The target is a DUF2267 domain-containing protein from Aureimonas: MSDLYDRLSASASLTPETAREAVGNILAFLRSQSDDPAVETMIAETPGADEAIGAAGDTEFGGGIMALGAKLMGLGLDMGQIRTVGEELVAFSKAHTDEATVSRAIASVPALAPFI

The starting design was an 86-residue minibinder: SEEKEIIKRILEKLEELKKKYDLKDAKNRKILFEKVEEILETSGPPPEVRFLLKEFIEGFEYLKNFEEYKYALKFLISMTREILNQ

Backbone model:
């Protein structure tokens, strides 16, 4: 997971802590919005994913994608940074699982399509 | 295109709401909600923007403080702009 946060520091100009919080909130959102088993497989096989989700804290996503978007912008991310985090997370997860599993997981939450 | 002009007009309305209504005032939060509902009902948004407006409206009851209202509206505007520029 540190390689991902190092890449995000370079590509999105985020501190490693902010990058971890952003990743954790995206993963927690994905888990909260989907019953597709591919989501749990992606999380289980992506190194550090459970740690990142735990670091995101007890974030409520009752408001759906607006809650996630508001949280990420509240961390200081703009839309370009949010998109970069999403893209880098997906690439990292595909490298540690497989493209089909990650693609299925993302597709199970259509609200994420604009980010990825 | 006609859809892009619709989205552009919606974006202009959302930007105007952001400028006009200080969301530290709870009365303005209710006005914001009502104005976004009006945009959804009267502007004929394409499916992607319709989804965003509905998500904002449905998520509104979960927003608890000034910061959450501020960033939710900022996110809605930013996403609408992303769709316009596709």
């Amino acid at each position: 997971m540190s390689d991902l946060y190092d890449r995000l520091s370079a590509s999105a100009s985020l501190t490693p802590e902010t990058a971890r919080e952003a990743v954790g909130n995206i993963l927690a959102f994905l888990r909260s919005q989907s019953d597709d088993p591919a989501v749990e497989t992606m999380i289980a096989e992506t190194p550090g994913a459970d740690e990142a989700i735990g670091a995101a804290g007890d974030t409520e996503f009752g408001g759906g994608i607006m809650a996630l978007g508001a949280k990420l912008m509240g961390l200081g991310l703009d839309m370009g940074q949010i998109r970069t985090v999403g893209e880098e997370l997906v690439a990292f997860s595909k490298a540690h699982t497989d493209e089909a599993t990650v693609s299925r997981a993302i597709a199970s939450v259509p609200a994420l399509a604009p980010f990825i | 295109s006609e859809e892009k002009e619709i989205i552009k007009r919606i974006l202009e309305k959302l930007e105007e709401l952001k400028k006009k209504y200080d969301l530290k005032d709870a009365k303005n939060r209710k006005i914001l909600f009502e104005k976004v509902e009006e945009i959804l009902e009267t502007s004929g948004p394409p499916p992607e923007v319709r989804f965003l407006l509905k998500e904002f409206i449905e998520g509104f009851e979960y927003l608890k403080n000034f910061e959450e209202y501020k960033y939710a509206l900022k996110f809605l505007i930013s996403m609408t702009r992303e769709i316009l520029n596709q």

The site centred on a nonpolar, helical patch of the target, formed by I65, M66, G69, A70, M73, M79 and F115. On one side lay a target loop carrying D58, E60, G62 and G63, and on the other the target's R83. The binder covered this surface with helices 3 and 4. Nothing was assayed, and all structures and effects on binding are a model's predictions.

## Mutant 1

With L52D, the complex was predicted to form far less readily than with the starting design. L52, on helix 3, had only grazed target M66, and aspartate made no lasting contact. Neighbouring F51 and E55 lost their packing against the target, suggesting that a charge here disturbed how the helix sat.

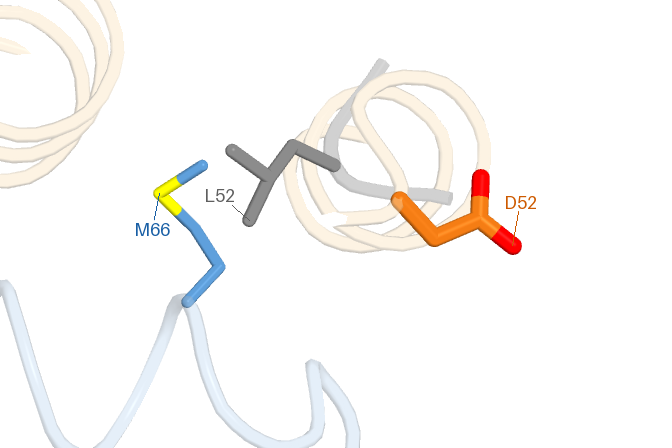
L52D beside target M66, with the old side chain gray, the new one orange and target residues blue. Throughout, dashed lines are the polar contacts of just the one model drawn; the discussion ignores those that don't recur across predictions.

## Mutant 2

Introducing F51Y+F56H+K64Y sharply decreased the predicted affinity. On helix 3, F51 had rested against target A111 and F56 against target M66, while loop residue K64 had formed a salt bridge with target E60. The mutations made both rings more polar and removed that charge, but no reliable model of the complex emerged to show which mattered.

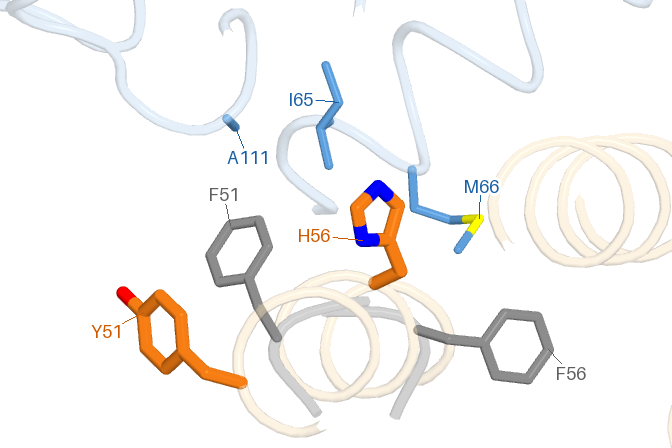
F56H and F51Y with target I65, M66 and A111.

## Mutant 3

G59Y+Y71S+A72I greatly reduced modelled engagement of the target. Y59 reached target G63, M66 and A67, and I72 met target M66. However, serine on helix 4 kept only target A70 from the tyrosine's footprint, and F51, E55 and Y62 each lost packing. The added bulk may have displaced helix 3.

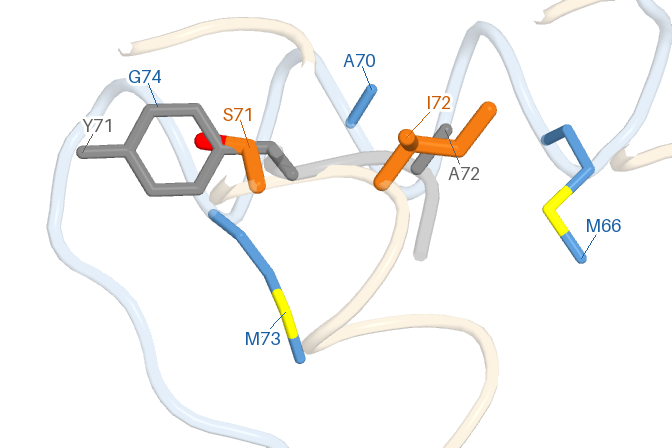
Y71S and A72I with target M66, A70, M73 and G74.

## Mutant 4

With F51I+E55G+E68Q in place, the target was predicted to be engaged far worse than by the best design so far, still the starting sequence. I51 only brushed target A111, glycine gave up the packing of E55 on target I65 and M66, and position 68 stayed marginal. Glycine may also have destabilized helix 3.

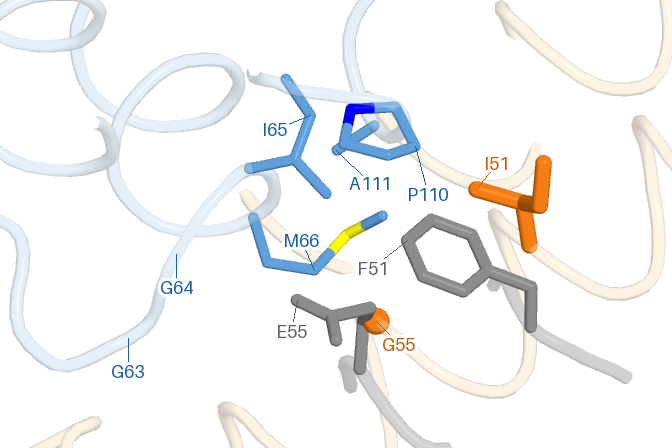
E55G and F51I with target I65, M66, P110 and A111.

## Mutant 5

E55M+F56W+A72R produced a large loss in computed binding. R72 gained a hydrogen bond to the backbone of target G62 and lay along target M66, A67 and A70. Yet W56 scarcely reached target M66, and both M55 and F75 were parted from target I65. The larger side chains probably fitted at the expense of existing packing.

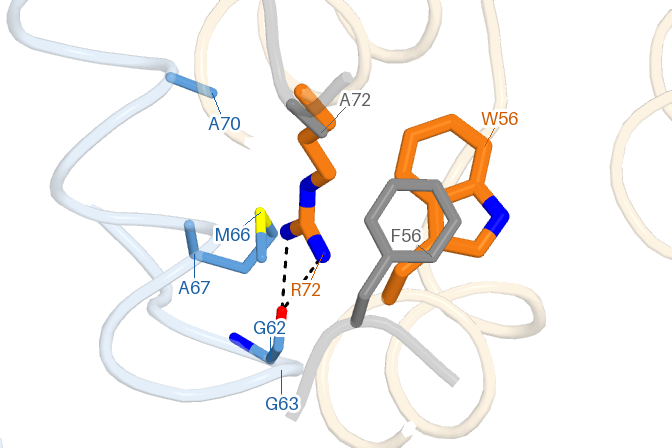
A72R and F56W with target G62, M66, A67 and A70.

## Mutant 6

The Y62H+F75N+S78L mutant's predicted affinity was far lower, and it could not be placed on the target with confidence. Y62 had covered target G62 and G63, S78 had met target M79, and F75 had sat among target I65, M66, G69, M73, M79 and F115. Trading that central ring for a small amide is a plausible cause, though it was not tested alone.

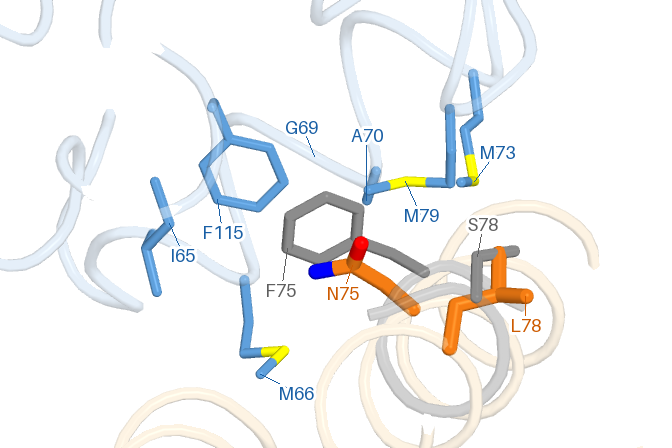
F75N and S78L with target M66, M73, M79 and F115.

## Mutant 7

With F56H alone, the modelled complex formed much less readily. Histidine still met target M66 and added target I65, while binder F60 and A72 also settled against that methionine. F51 and E55 lost their packing, however, so the polar ring seemed a poor substitute for phenylalanine on this greasy surface.

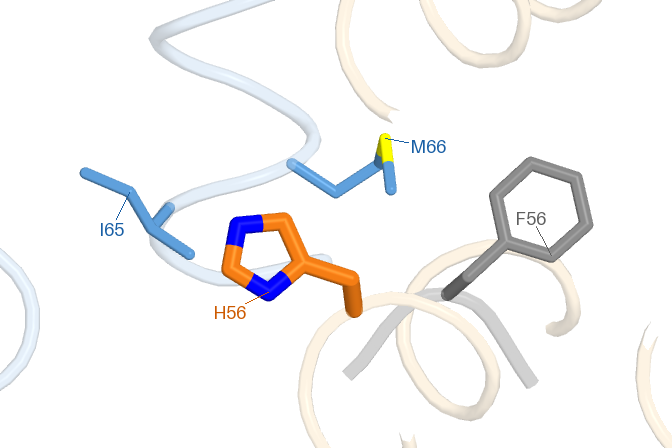
F56H with target I65 and M66.

## Mutant 8

Introducing G59N+Y71W+M79L greatly decreased the expected affinity. N59 leaned on target G63, and W71 covered the same residues as tyrosine. L79, on helix 4, kept target M79 and F115 but lost target P114. These modest changes do not readily explain so large a drop.

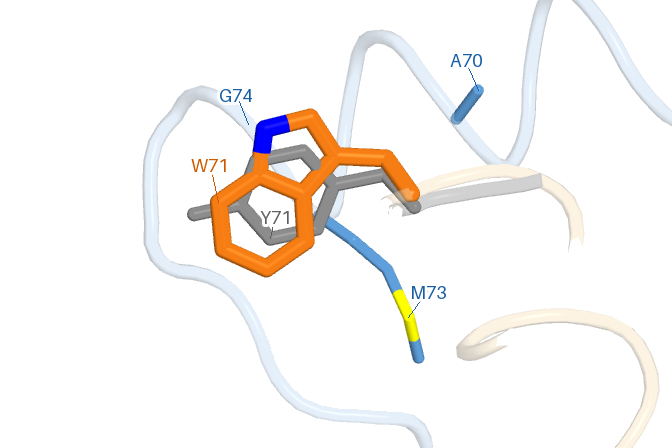
Y71W with target A70, M73 and G74.

## Mutant 9

E55L reduced predicted engagement relative to the best design so far. Glutamate had lain against target I65 and M66, whereas leucine reached only the former. Its shorter, branched shape may have fitted less well, despite being more hydrophobic.

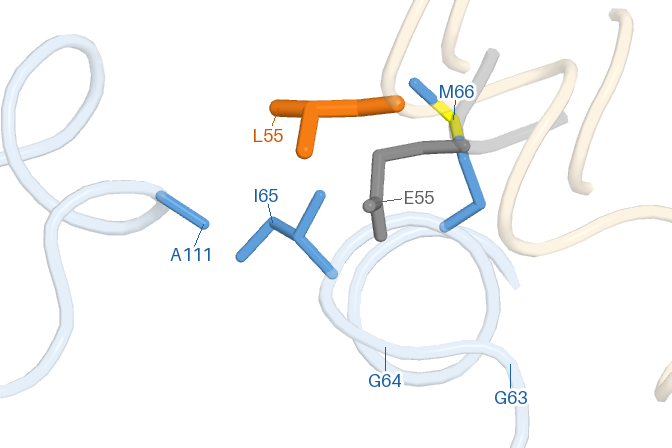
E55L with target G63, I65, M66 and A111.

## Mutant 10

With Y62T+Y71W+L76H in place, the target was engaged far worse in the model. All three positions kept their partners, so the contacts offer no explanation. One possibility is that histidine at 76 was too polar to replace leucine against target M66.

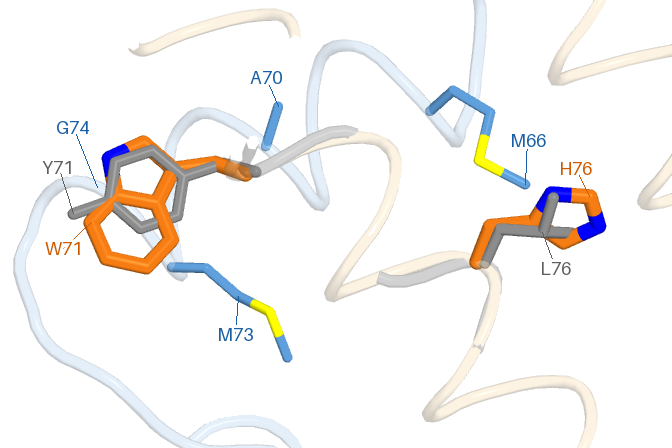
Y71W and L76H with target M66, A70, M73 and G74.

## Mutant 11

F56Q+F75L+M79L produced a large loss in predicted binding, leaving no trustworthy bound arrangement. The original side chains had together covered the target's nonpolar patch from M66 to P114 and F115. Removing two aromatic rings probably stripped away too much of that cover.

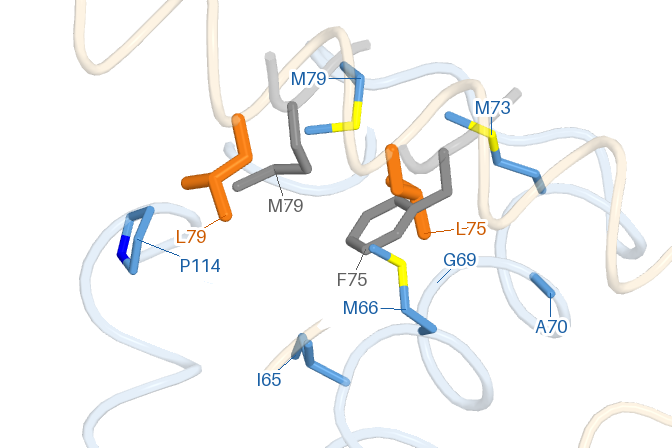
F75L and M79L with target M66, M73, M79 and P114.

## Mutant 12

The Y71F mutant's computed affinity was about the same as that of the best design so far. Phenylalanine lay over target A70, M73 and G74 just as tyrosine had, implying that the hydroxyl contributed little. Tyrosine was retained.

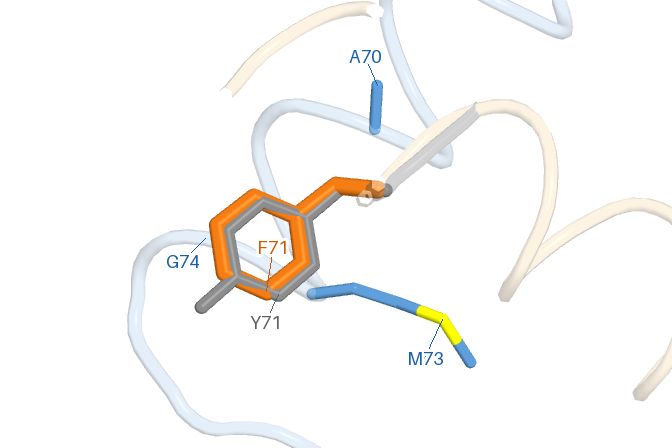
Y71F with target A70, M73 and G74.

## Mutant 13

After L76W, the complex was predicted to form far less readily. Tryptophan on helix 4 still touched target M66, but E55 no longer did. The indole was probably too bulky for the space around that methionine.

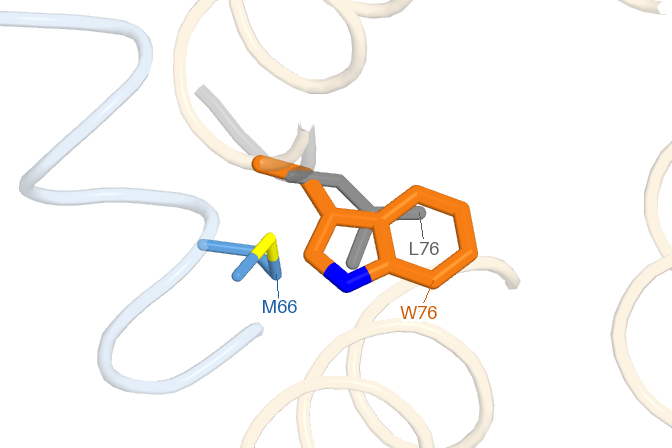
L76W with target M66.

## Mutant 14

Introducing F56L+A72F+M79L steeply decreased the modelled affinity. F72 spread over target M66, A67 and A70, but L56 hardly reached target M66, and L79 kept only target F115. E55 and Y62 also lost packing. As in mutants 3 and 5, a larger residue at 72 came with lost contacts along helix 3, which suggests a wedging effect.

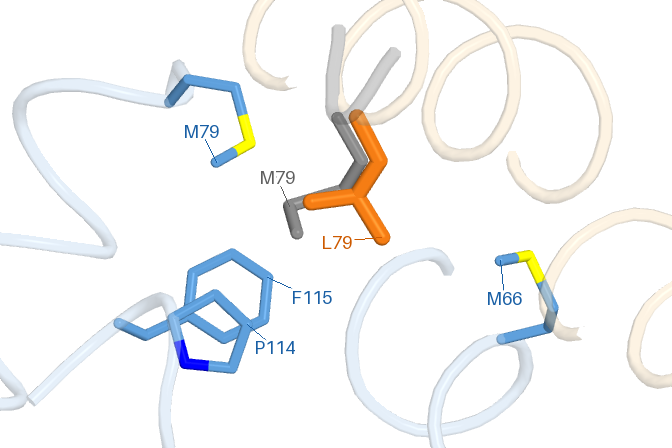
M79L with target M66, M79, P114 and F115.

## Mutant 15

E37K+Y71G+E82Y reduced computed engagement. Position 37, on helix 2, had no stable target contact before or after. Y82, on helix 4, stayed against target M79 and replaced the salt bridge to target R83 with a hydrogen bond. Glycine gave up the ring's packing on target A70, M73 and G74, which was the likeliest cost.

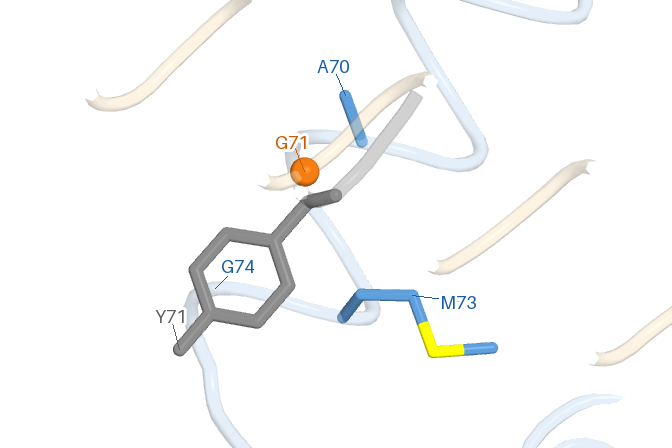
Y71G with target A70, M73 and G74.

## Mutant 16

With E68R+M79E+E82Y in place, the target was predicted to be engaged better than by the best design so far. E68 had merely skimmed target A70, whereas arginine donated a hydrogen bond to the backbone of target E60, in the acidic loop. Further along helix 4, E79 lost target P114 but kept target M79 and F115 and formed a salt bridge with target R83. Y82 lay against target M79 and R83.

In effect, the salt bridge moved from binder position 82 to 79, with a ring now packed alongside. Elsewhere, S78 gained target M73 and F75 lost target I65. No single mutation could be given the credit, and all three were carried forward.

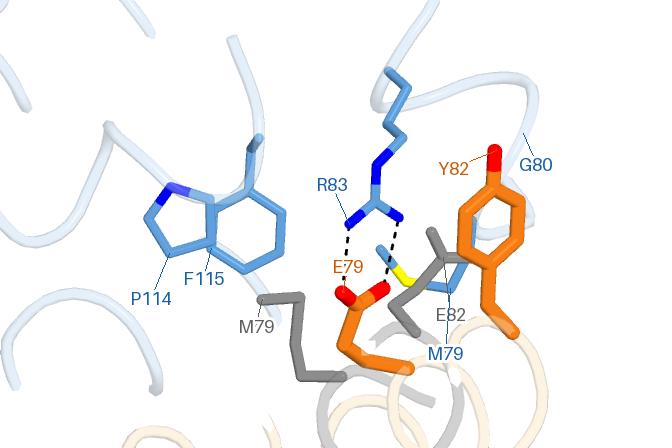
M79E and E82Y with target M79, R83, P114 and F115.

## Mutant 17

Added to that design, Y62K produced a gain in predicted binding. Lysine on helix 3 kept target G63 but released target G62, and E55 came away from target M66. Meanwhile, R68 gained a salt bridge with target D58. A flexible, positive side chain may have suited the acidic loop and let the arginine settle. The mutation was kept.

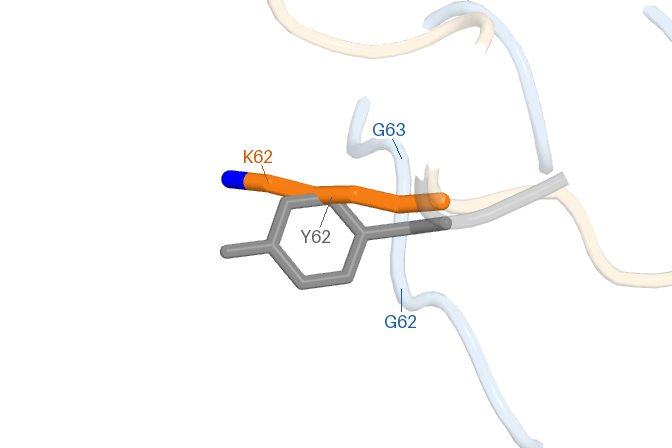
Y62K with target G62 and G63.

## Mutant 18

The R68Y mutant's expected affinity was far lower than that of mutant 17. Arginine had paired with target D58 and E60 and bonded to the latter's backbone, despite the like charge of target K71 nearby. Tyrosine only grazed target A70 and K71, and K62 lost target G63. This argues that charge pairing with the loop was an important anchor.

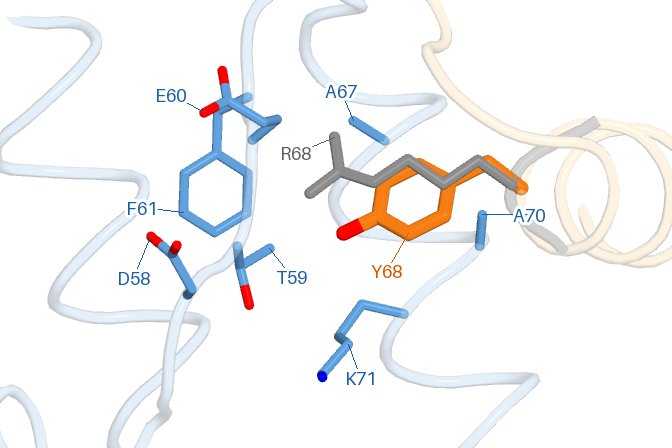
R68Y with target D58, E60, A70 and K71.

## Mutant 19

With E79K, the modelled complex formed less readily than with mutant 17. Lysine preserved the packing on target M79 and F115, but the salt bridge to target R83 was gone. S78 also lost target M79, while L52 gained target F115. Since position 79 kept its nonpolar partners, the reversed charge was the probable cause.

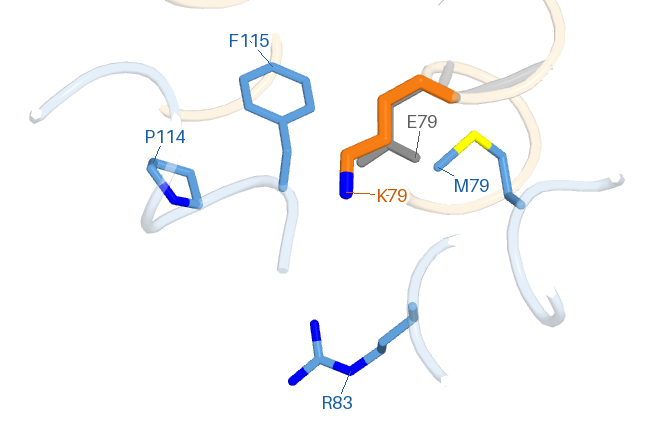
E79K with target M79, R83, P114 and F115.

## The final design

The best design overall was mutant 17, carrying Y62K+E68R+M79E+E82Y and predicted to bind far better than the start, with a confidently modelled interface: SEEKEIIKRILEKLEELKKKYDLKDAKNRKILFEKVEEILETSGPPPEVRFLLKEFIEGFEKLKNFERYKYALKFLISETRYILNQ

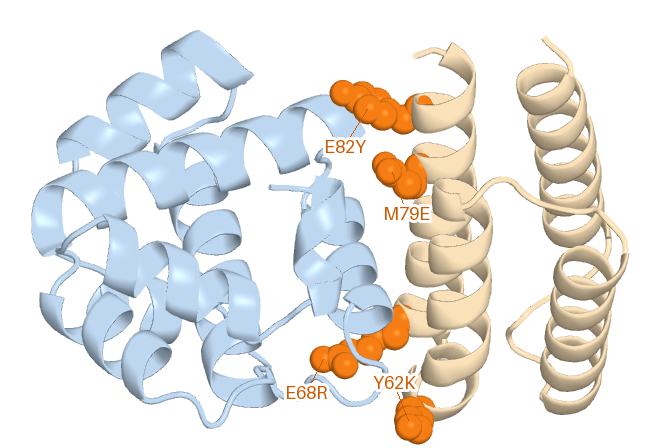
The final complex, with the target pale blue, the binder pale orange and side chains that differ from the start as orange spheres.

The predictions favor a closely fitted nonpolar centre with complementary charges on either side. In the centre, that means binder F75 among the target's methionines, F56 against target M66, and leucines at 52 and 76. Position 71 suits tyrosine or phenylalanine over target A70, M73 and G74, and glutamate is preferred to leucine at 55. At the edges, the models favor R68 and K62 by the target's acidic loop, and E79, accompanied by Y82, at target R83.

They disfavor a charged or polar replacement such as aspartate at 52 or histidine at 56, tryptophan at 76, and loss of the charge pairs at 68 and 79. Enlarging A72 or replacing F75 also looks risky, although both were tried only alongside other mutations. Around target M66, new contacts repeatedly came with the loss of existing ones, so the predictions favor preserving the fit there over adding bulk.